# Mutating a nanobody against an Actinomycetes DUF4286 domain-containing protein

The target is a DUF4286 domain-containing protein from Actinomycetes.

Target sequence: MTRKALLLVHSNAVDGQDDDFNSWYDQVHIPQLLERVPGVVRASRYEASPDRRPLPERYLAVYEIEADDPAAVVKAINKAAAGGELDMSPAMDVSRPPVMALYEPLGGR

Starting nanobody, numbered sequentially along the chain: QVQLVESGGALVQPGGSLRLSCAASGFTIKGYFARWYRQAPGKEREWVAGMVASNGFTSYEDSVKGRFTISRDDARNTVYLQMNSLKPEDTAVYYCNVEGPGNYWGQGTQVTVSS

The predicted pose of the binder on its target:
């Protein structure tokens, strides 16, 4: 039974490398995820508003997931990264590591 | 200036254990992607194990799962591969790969499993 979920990935760029980070994310990272990880069906990206920054992460990627087991899709993303199947960027700040959170629908809104 | 150096490869009997080390210099490995590959004579290099250091996720090629463990010691700037229940099929040169500020490779360490 196919289920819907959102995977939210909060992250930061290395100081001064935001342009490289965003270019890599939009032109390389998201396309690879959409192509290579079944169940990742759409992606959109957001920047924290400068007036409202309660979290330390400046950037947010929102992945729409459609799969029988959305948690397995998250595992597949990690497996692809661990296996060298995703081209990573030195502009991603790993000293402030990405935070991943999986959400499921409350009622179909 | 950037260097990955593998060590710990040896000749060992089937069923034995080895721990490979991959010491990094010229950059800090914390938070990056660490992987082990191996190449047997006449074969293509194959992925063996990997780690997403930012969240601790580890993954293994099916034939080594349950026998091999990838780990990292940030204080020593070193990646490890613990290999247990070794089989002759594990005979290969083992390579460390770290992907972070660049994509770096070591020169390899020979593991031979033979009676």
């Amino acid at each position: 039974m196919t289920r819907k979920a959102l995977l939210l990935v909060h992250s930061n760029a290395v100081d001064g490398q935001d342009d490289d980070f965003n270019s890599w994310y939009d032109q390389v990272h998201i396309p690879q995820l959409l192509e290579r990880v079944p169940g990742v069906v759409r992606a959109s990206r957001y920047e924290a508003s400068p007036d409202r920054r309660p979290l330390p992460e400046r950037y947010l990627a929102v992945y729409e997931i459609e799969a029988d087991d959305p948690a397995a899709v998250v595992k597949a993303i990690n497996k692809a990264a661990a296996g060298g199947e995703l081209d990573m960027s030195p502009a991603m700040d790993v000293s402030r590591p990405p935070v991943m959170a999986l959400y499921e629908p409350l009622g179909g809104r | 200036q950037v260097q990955l150096v593998e060590s710990g490869g040896a000749l060992v009997q089937p069923g034995g254990s080895l721990r490979l080390s991959c010491a990094a210099s010229g950059f800090t490995i914390k938070g990056y992607f660490a992987r082990w590959y191996r190449q047997a004579p006449g074969k293509e290099r194959e992925w063996v194990a990997g780690m997403v250091a930012s969240n601790g996720f580890t993954s293994y090629e099916d034939s080594v799962k349950g026998r091999f463990t990838i780990s990292r010691d940030d204080a020593r700037n070193t990646v490890y591969l613990q290999m247990n229940s070794l089989k002759p099929e594990d005979t290969a040169v083992y390579y460390c790969n770290v992907e972070g500020p660049g994509n770096y490779w070591g020169q390899g360490t020979q593991v031979t499993v033979s009676s």

All structures and binding outcomes here are computational predictions, with no experimental measurements behind them.

## Trial 1: Pro101Tyr

Pro101Tyr, in CDR3, raises predicted affinity over the starting design. The proline only grazes target Pro90, whereas the tyrosine lies against target Val14, Asp93 and Val94 and hydrogen-bonds to Asp93 and the Ser95 backbone.

Elsewhere, binder Ser54 picks up target Pro97, binder Phe33 loses target Met92, and binder Glu99 loses its hydrogen bond to the target Met88 backbone. The reach of the ring and its hydroxyl apparently outweighs those losses, and this variant becomes the current lead.

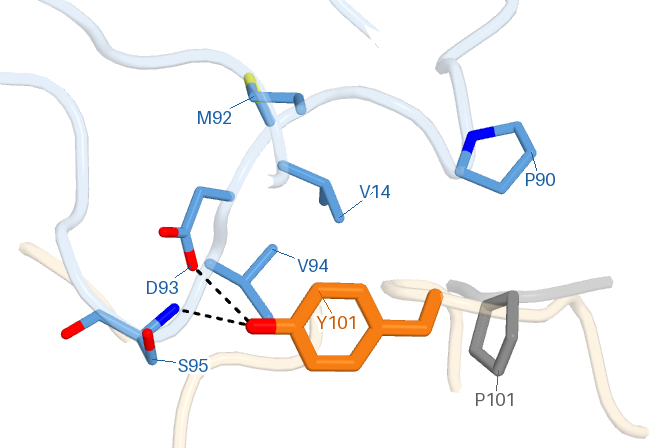
Pro101Tyr, with the old side chain in gray, the new one in orange, and target Val14, Pro90 and Met92 to Ser95 in blue. Dashes in these pictures mark polar contacts in a single prediction; some don't hold up in repeat predictions, and the text doesn't count them.

## Trial 2: Phe57Ala

With Phe57Ala in CDR2, predicted binding is much weaker than for the current lead. The phenylalanine rests on Lys75, Asn78 and Lys79 of a target helix, where the lysines' hydrocarbon stems can offer a ring a nonpolar surface. A methyl group probably covers too little of it, and the model finds no reliable binding arrangement.

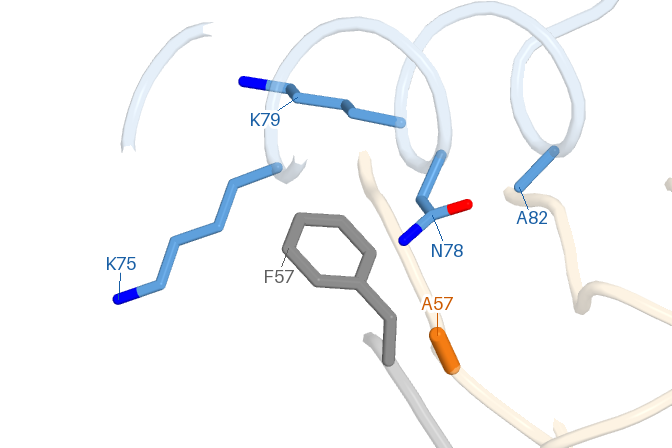
Phe57Ala beside target Lys75, Asn78, Lys79 and Ala82.

## Trial 3: Phe57Leu

Predicted affinity falls sharply with Phe57Leu. Leucine keeps a sizeable hydrophobic group at the position facing target Lys75, Asn78 and Lys79, yet the nanobody cannot be placed with confidence. This suggests that hydrophobicity alone is insufficient, and that a flat ring fits the helix better than a branched chain.

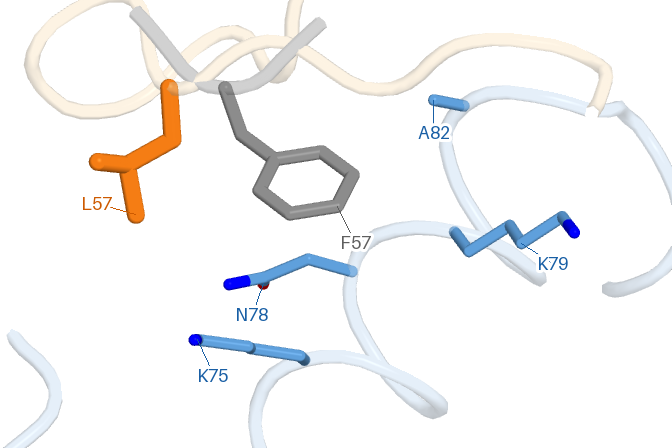
Phe57Leu with target Lys75, Asn78, Lys79 and Ala82.

## Trial 4: Arg35Leu/Phe57Gln

The Arg35Leu/Phe57Gln variant is far less likely to bind, by the model. In the current lead, Arg35 of CDR1 hydrogen-bonds to the backbone of target Ala81 and Ala82 and sits against Ala82 and Gly84. Leucine cannot supply those bonds, while glutamine replaces the ring at binder position 57 with a flexible polar group. No dependable complex emerges, and either mutation could be responsible.

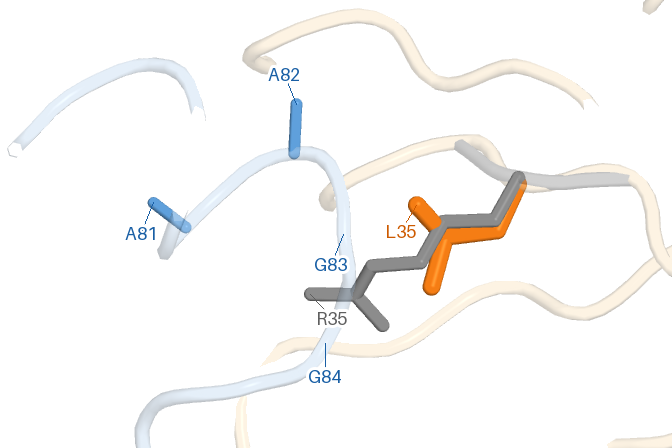
Arg35Leu overlaid on the earlier design's pose, with target Ala81 to Gly84.

## Trial 5: Phe33Tyr/Phe57Trp

Phe33Tyr/Phe57Trp gives much lower predicted affinity. Binder Phe33, in CDR1, contacts target Ala81 and Met88, and binder Phe57 covers the helix. Both replacements stay aromatic but add bulk and a polar group, which snug sites might not accept. The variant's placement is too uncertain to show whether one or both are at fault.

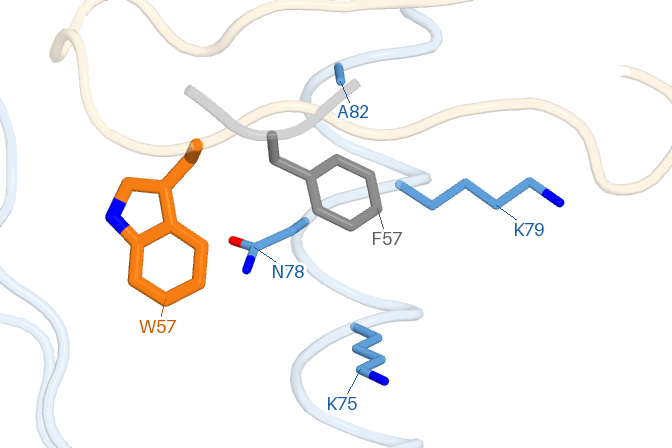
Phe57Trp next to target Lys75, Asn78, Lys79 and Ala82.

## Trial 6: Arg35Gln

Arg35Gln alone makes predicted binding much weaker. The arginine meets the backbone of target Ala81 and Ala82 near the end of the helix, where exposed carbonyls generally welcome a positively charged hydrogen-bond donor. Glutamine can donate too, but it is shorter and neutral. Reach and charge therefore probably matter, although there is no trustworthy structure of the variant to check.

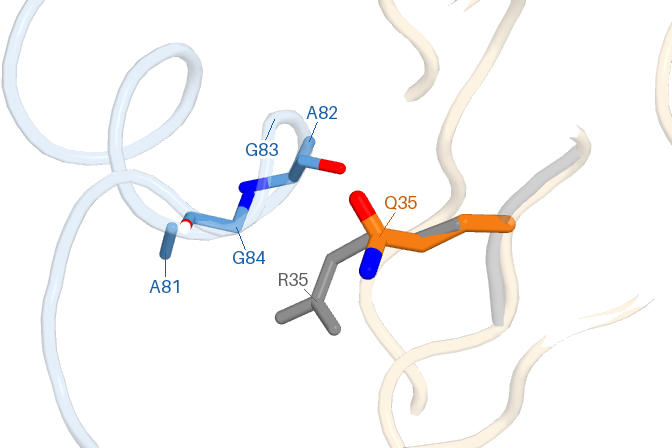
Arg35Gln superimposed on the earlier design's pose, near target Ala81 to Gly84.

## Trial 7: Glu99Phe

Predicted affinity drops steeply with Glu99Phe in CDR3. The glutamate lies against target Met88, and methionine is often a good partner for an aromatic ring. Here, however, the model settles on no clear binding mode, perhaps because a rigid ring cannot fit where the flexible polar chain does.

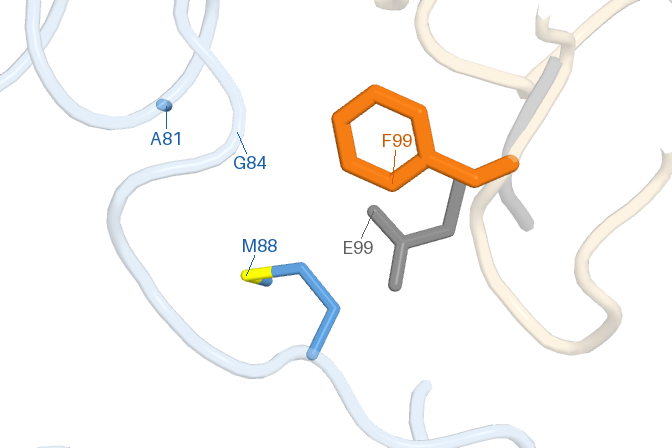
Glu99Phe laid onto the earlier design's pose, with target Ala81, Gly84 and Met88.

## Trial 8: Phe33Ser/Gly100Leu

Combining mutations as Phe33Ser/Gly100Leu leaves the nanobody much less likely to bind, by the model. Serine removes the ring that touches target Ala81 and Met88. Leucine adds bulk to CDR3 where glycine only skims target Ser89, Pro90 and Val94, and it may restrict the loop's shape. With no convincing complex, the two effects cannot be separated.

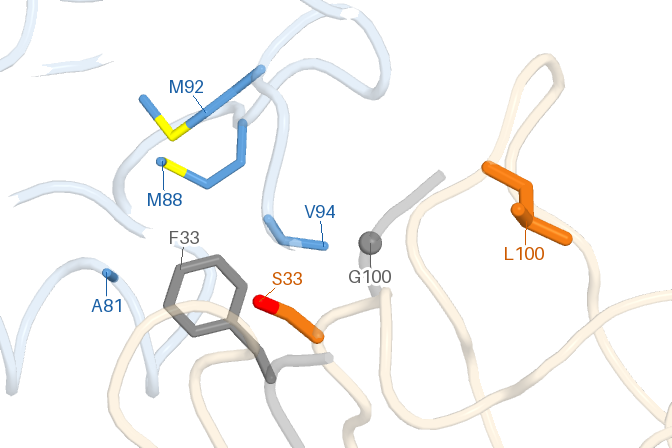
Phe33Ser/Gly100Leu with target Ala81, Met88, Met92 and Val94.

## Trial 9: Ser54Tyr/Glu99Ser

Predicted affinity is lower for Ser54Tyr/Glu99Ser. In CDR2, the new tyrosine trades serine's contact with target Pro97 for Met92, Val94 and Pro98. Binder Ser99, though, lets go of target Met88 and finds no stable partner. Binder Tyr101 also loses target Val14 and its hydrogen bonds to Asp93 and Ser95. The added packing seems not to repay what CDR3 gives up.

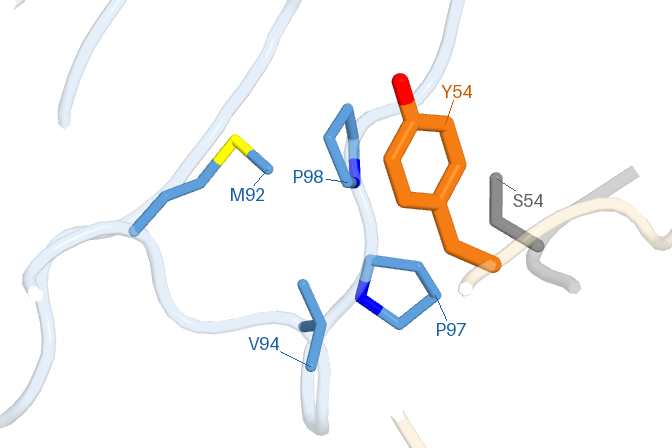
Ser54Tyr among target Met92, Val94, Pro97 and Pro98.

## Trial 10: Gly50Ala/Ser59Thr

Gly50Ala/Ser59Thr, both in CDR2, greatly weakens predicted binding. Each original residue lightly brushes target Ala82, and the serine also brushes target Lys79. Although each mutation adds only a methyl group, the nanobody no longer docks reliably. A light contact may mark a place with little spare room, though which position matters is unresolved.

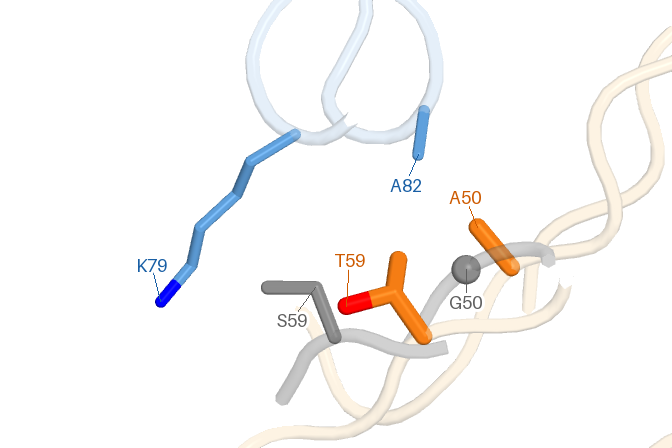
Gly50Ala/Ser59Thr beside target Lys79 and Ala82.

## Trial 11: Phe33Val/Tyr101Arg

With Phe33Val/Tyr101Arg, predicted affinity falls. The arginine forms a salt bridge with target Asp93, but the tyrosine's packing and its bond to the target Ser95 backbone are gone. Valine only just reaches target Ala81 and Ala82, and binder Asn55 loses its hydrogen bond to target Asn78. The charge pair apparently cannot offset these combined changes.

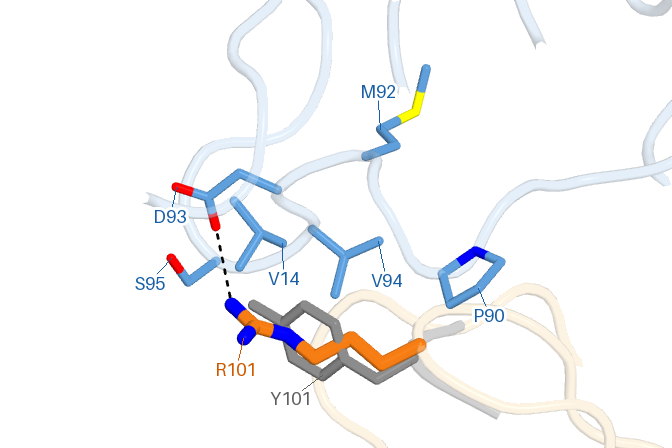
Tyr101Arg with target Val14, Pro90 and Met92 to Ser95.

## Trial 12: Val52Met

By the model, Val52Met makes binding far less likely. This compact CDR2 valine sits directly against target Ala82, whose small side chain lets the binder come close to the helix. The longer methionine may hold the two surfaces apart, but the predicted complex is too uncertain to confirm that.

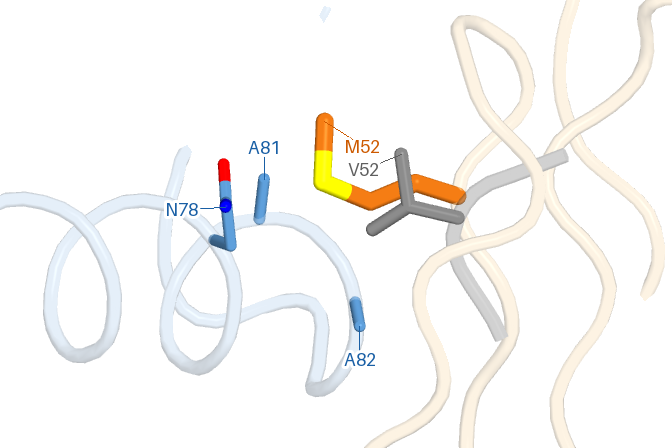
Val52Met near target Asn78, Ala81 and Ala82.

## Trial 13: Phe33Asn/Tyr101Pro

Predicted binding is stronger with Phe33Asn/Tyr101Pro, which becomes the current lead. Asparagine makes only glancing contact with target Ala81 and Met88, and the restored proline gives up the tyrosine's interactions for a faint touch on target Pro90. Binder Ser54 shifts from target Pro97 to Pro98. Binder Glu99 regains its hydrogen bond to the target Met88 backbone, although it now lies near the like-charged target Asp87.

These contacts do not readily explain the gain. Since position 101 has reverted, however, Phe33Asn is the only difference from the starting nanobody and accounts for the advantage over that design.

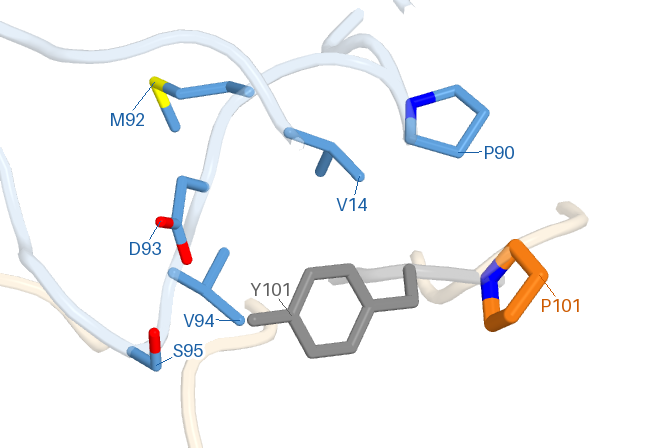
Tyr101Pro alongside target Val14, Pro90 and Met92 to Ser95.

## Trial 14: Phe57Thr

Made on the new current lead, Phe57Thr lowers predicted affinity severely. Threonine is small and branched, and probably cannot span target Lys75, Asn78 and Lys79 as the ring does. As with alanine and leucine, no well-defined complex results, so the preference for phenylalanine persists in this background.

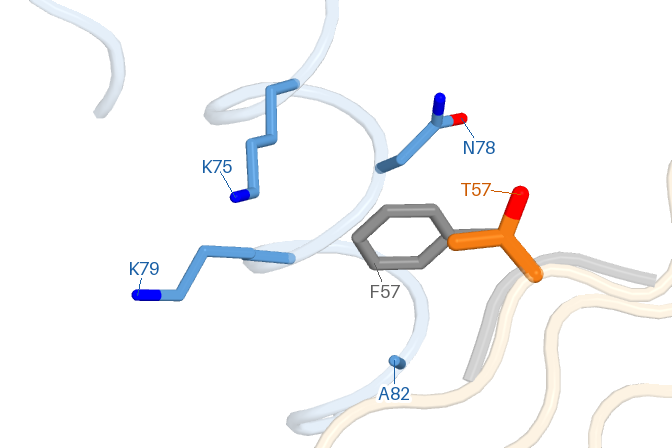
Phe57Thr overlaid on the earlier design's pose, with target Lys75, Asn78, Lys79 and Ala82.

## Trial 15: Pro101Lys

Pro101Lys leads to much weaker predicted binding. Lysine actually makes fuller contact with target Pro90 than proline does, so the contacts do not account for the result. One possibility is that a flexible, charged residue costs CDR3 some order without supplying the hydrogen bonds and broader packing that tyrosine offers.

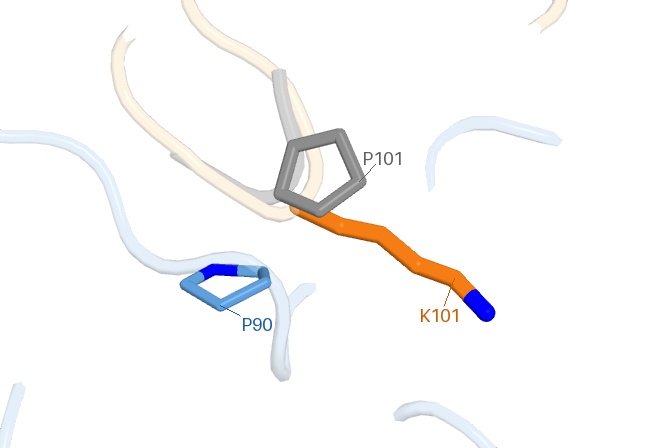
Pro101Lys next to target Pro90.

## Trial 16: Gly50Phe

Predicted affinity is far lower with Gly50Phe. The glycine lies just within reach of target Ala82, which binder Arg35, Trp47 and Val52 already surround. A phenyl ring would plausibly crowd this cluster, and the model cannot position the variant reliably. That reading also fits the earlier pair containing Gly50Ala.

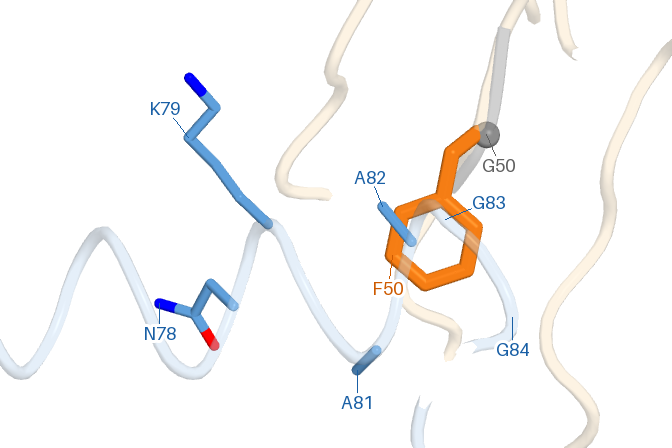
Gly50Phe set onto the earlier design's pose, with target Asn78, Lys79 and Ala81 to Gly84.

## Trial 17: Glu99Thr

Glu99Thr causes a large fall in predicted affinity. Threonine removes the negative charge near target Asp87, but it loses the hydrogen bond to the target Met88 backbone and hardly contacts that residue. Binder Tyr32 also loses target Val94. New packing of binder Arg35 on target Gly83 and binder Pro101 on target Pro90 does not compensate. Glutamate's reach to Met88 appears to be worth more than relief from the repulsion.

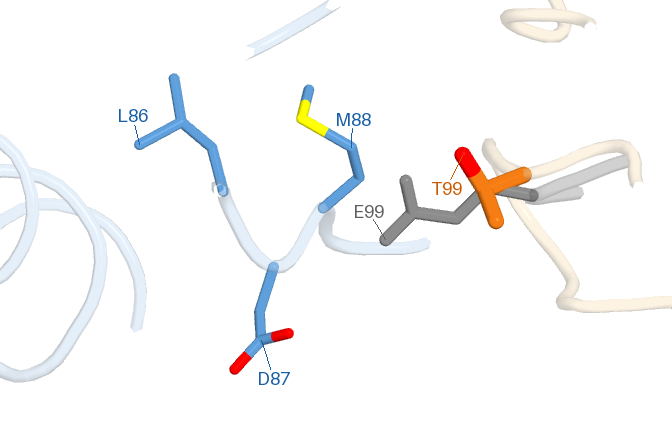
Glu99Thr beside target Leu86, Asp87 and Met88.

## The resulting design

The best design overall comes from trial 13. It differs from the start only by Phe33Asn, and its predicted binding is much stronger, with a confidently modelled interface.

Final sequence: QVQLVESGGALVQPGGSLRLSCAASGFTIKGYNARWYRQAPGKEREWVAGMVASNGFTSYEDSVKGRFTISRDDARNTVYLQMNSLKPEDTAVYYCNVEGPGNYWGQGTQVTVSS

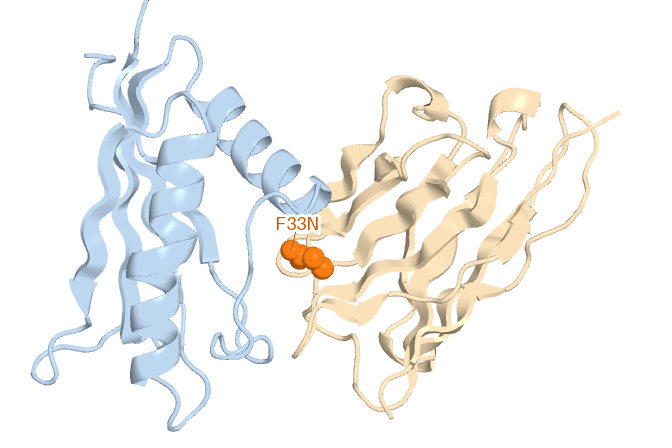
The final complex, with the target in pale blue, the binder in pale orange and the Phe33Asn side chain as orange spheres.

## What this target wants from a binder

The predictions favor a close fit around the target helix from Lys75 to Gly83. On the binder, that means a phenyl ring at 57 over the lysines, Asn55 bonding to target Asn78, and Arg35 and framework Trp47 bonding to the backbone at the helix end. Near target Ala82, they favor a compact valine at binder position 52 and glycine at 50.

Along the following target loop, they favor binder Glu99 reaching target Met88, with binder Tyr32 on target Val94 and binder Ser54 on target Pro98. Asparagine is preferred to phenylalanine at binder position 33 despite its lighter contact; other replacements there appear only in pairs and cannot be judged alone. Proline at 101 suits the Asn33 design, while tyrosine helps alongside Phe33 and is untested with Asn33.

The predictions argue against replacing binder Phe57 or Arg35, enlarging positions 50 or 52, putting lysine at 101, or shortening Glu99 merely to remove a nearby like charge.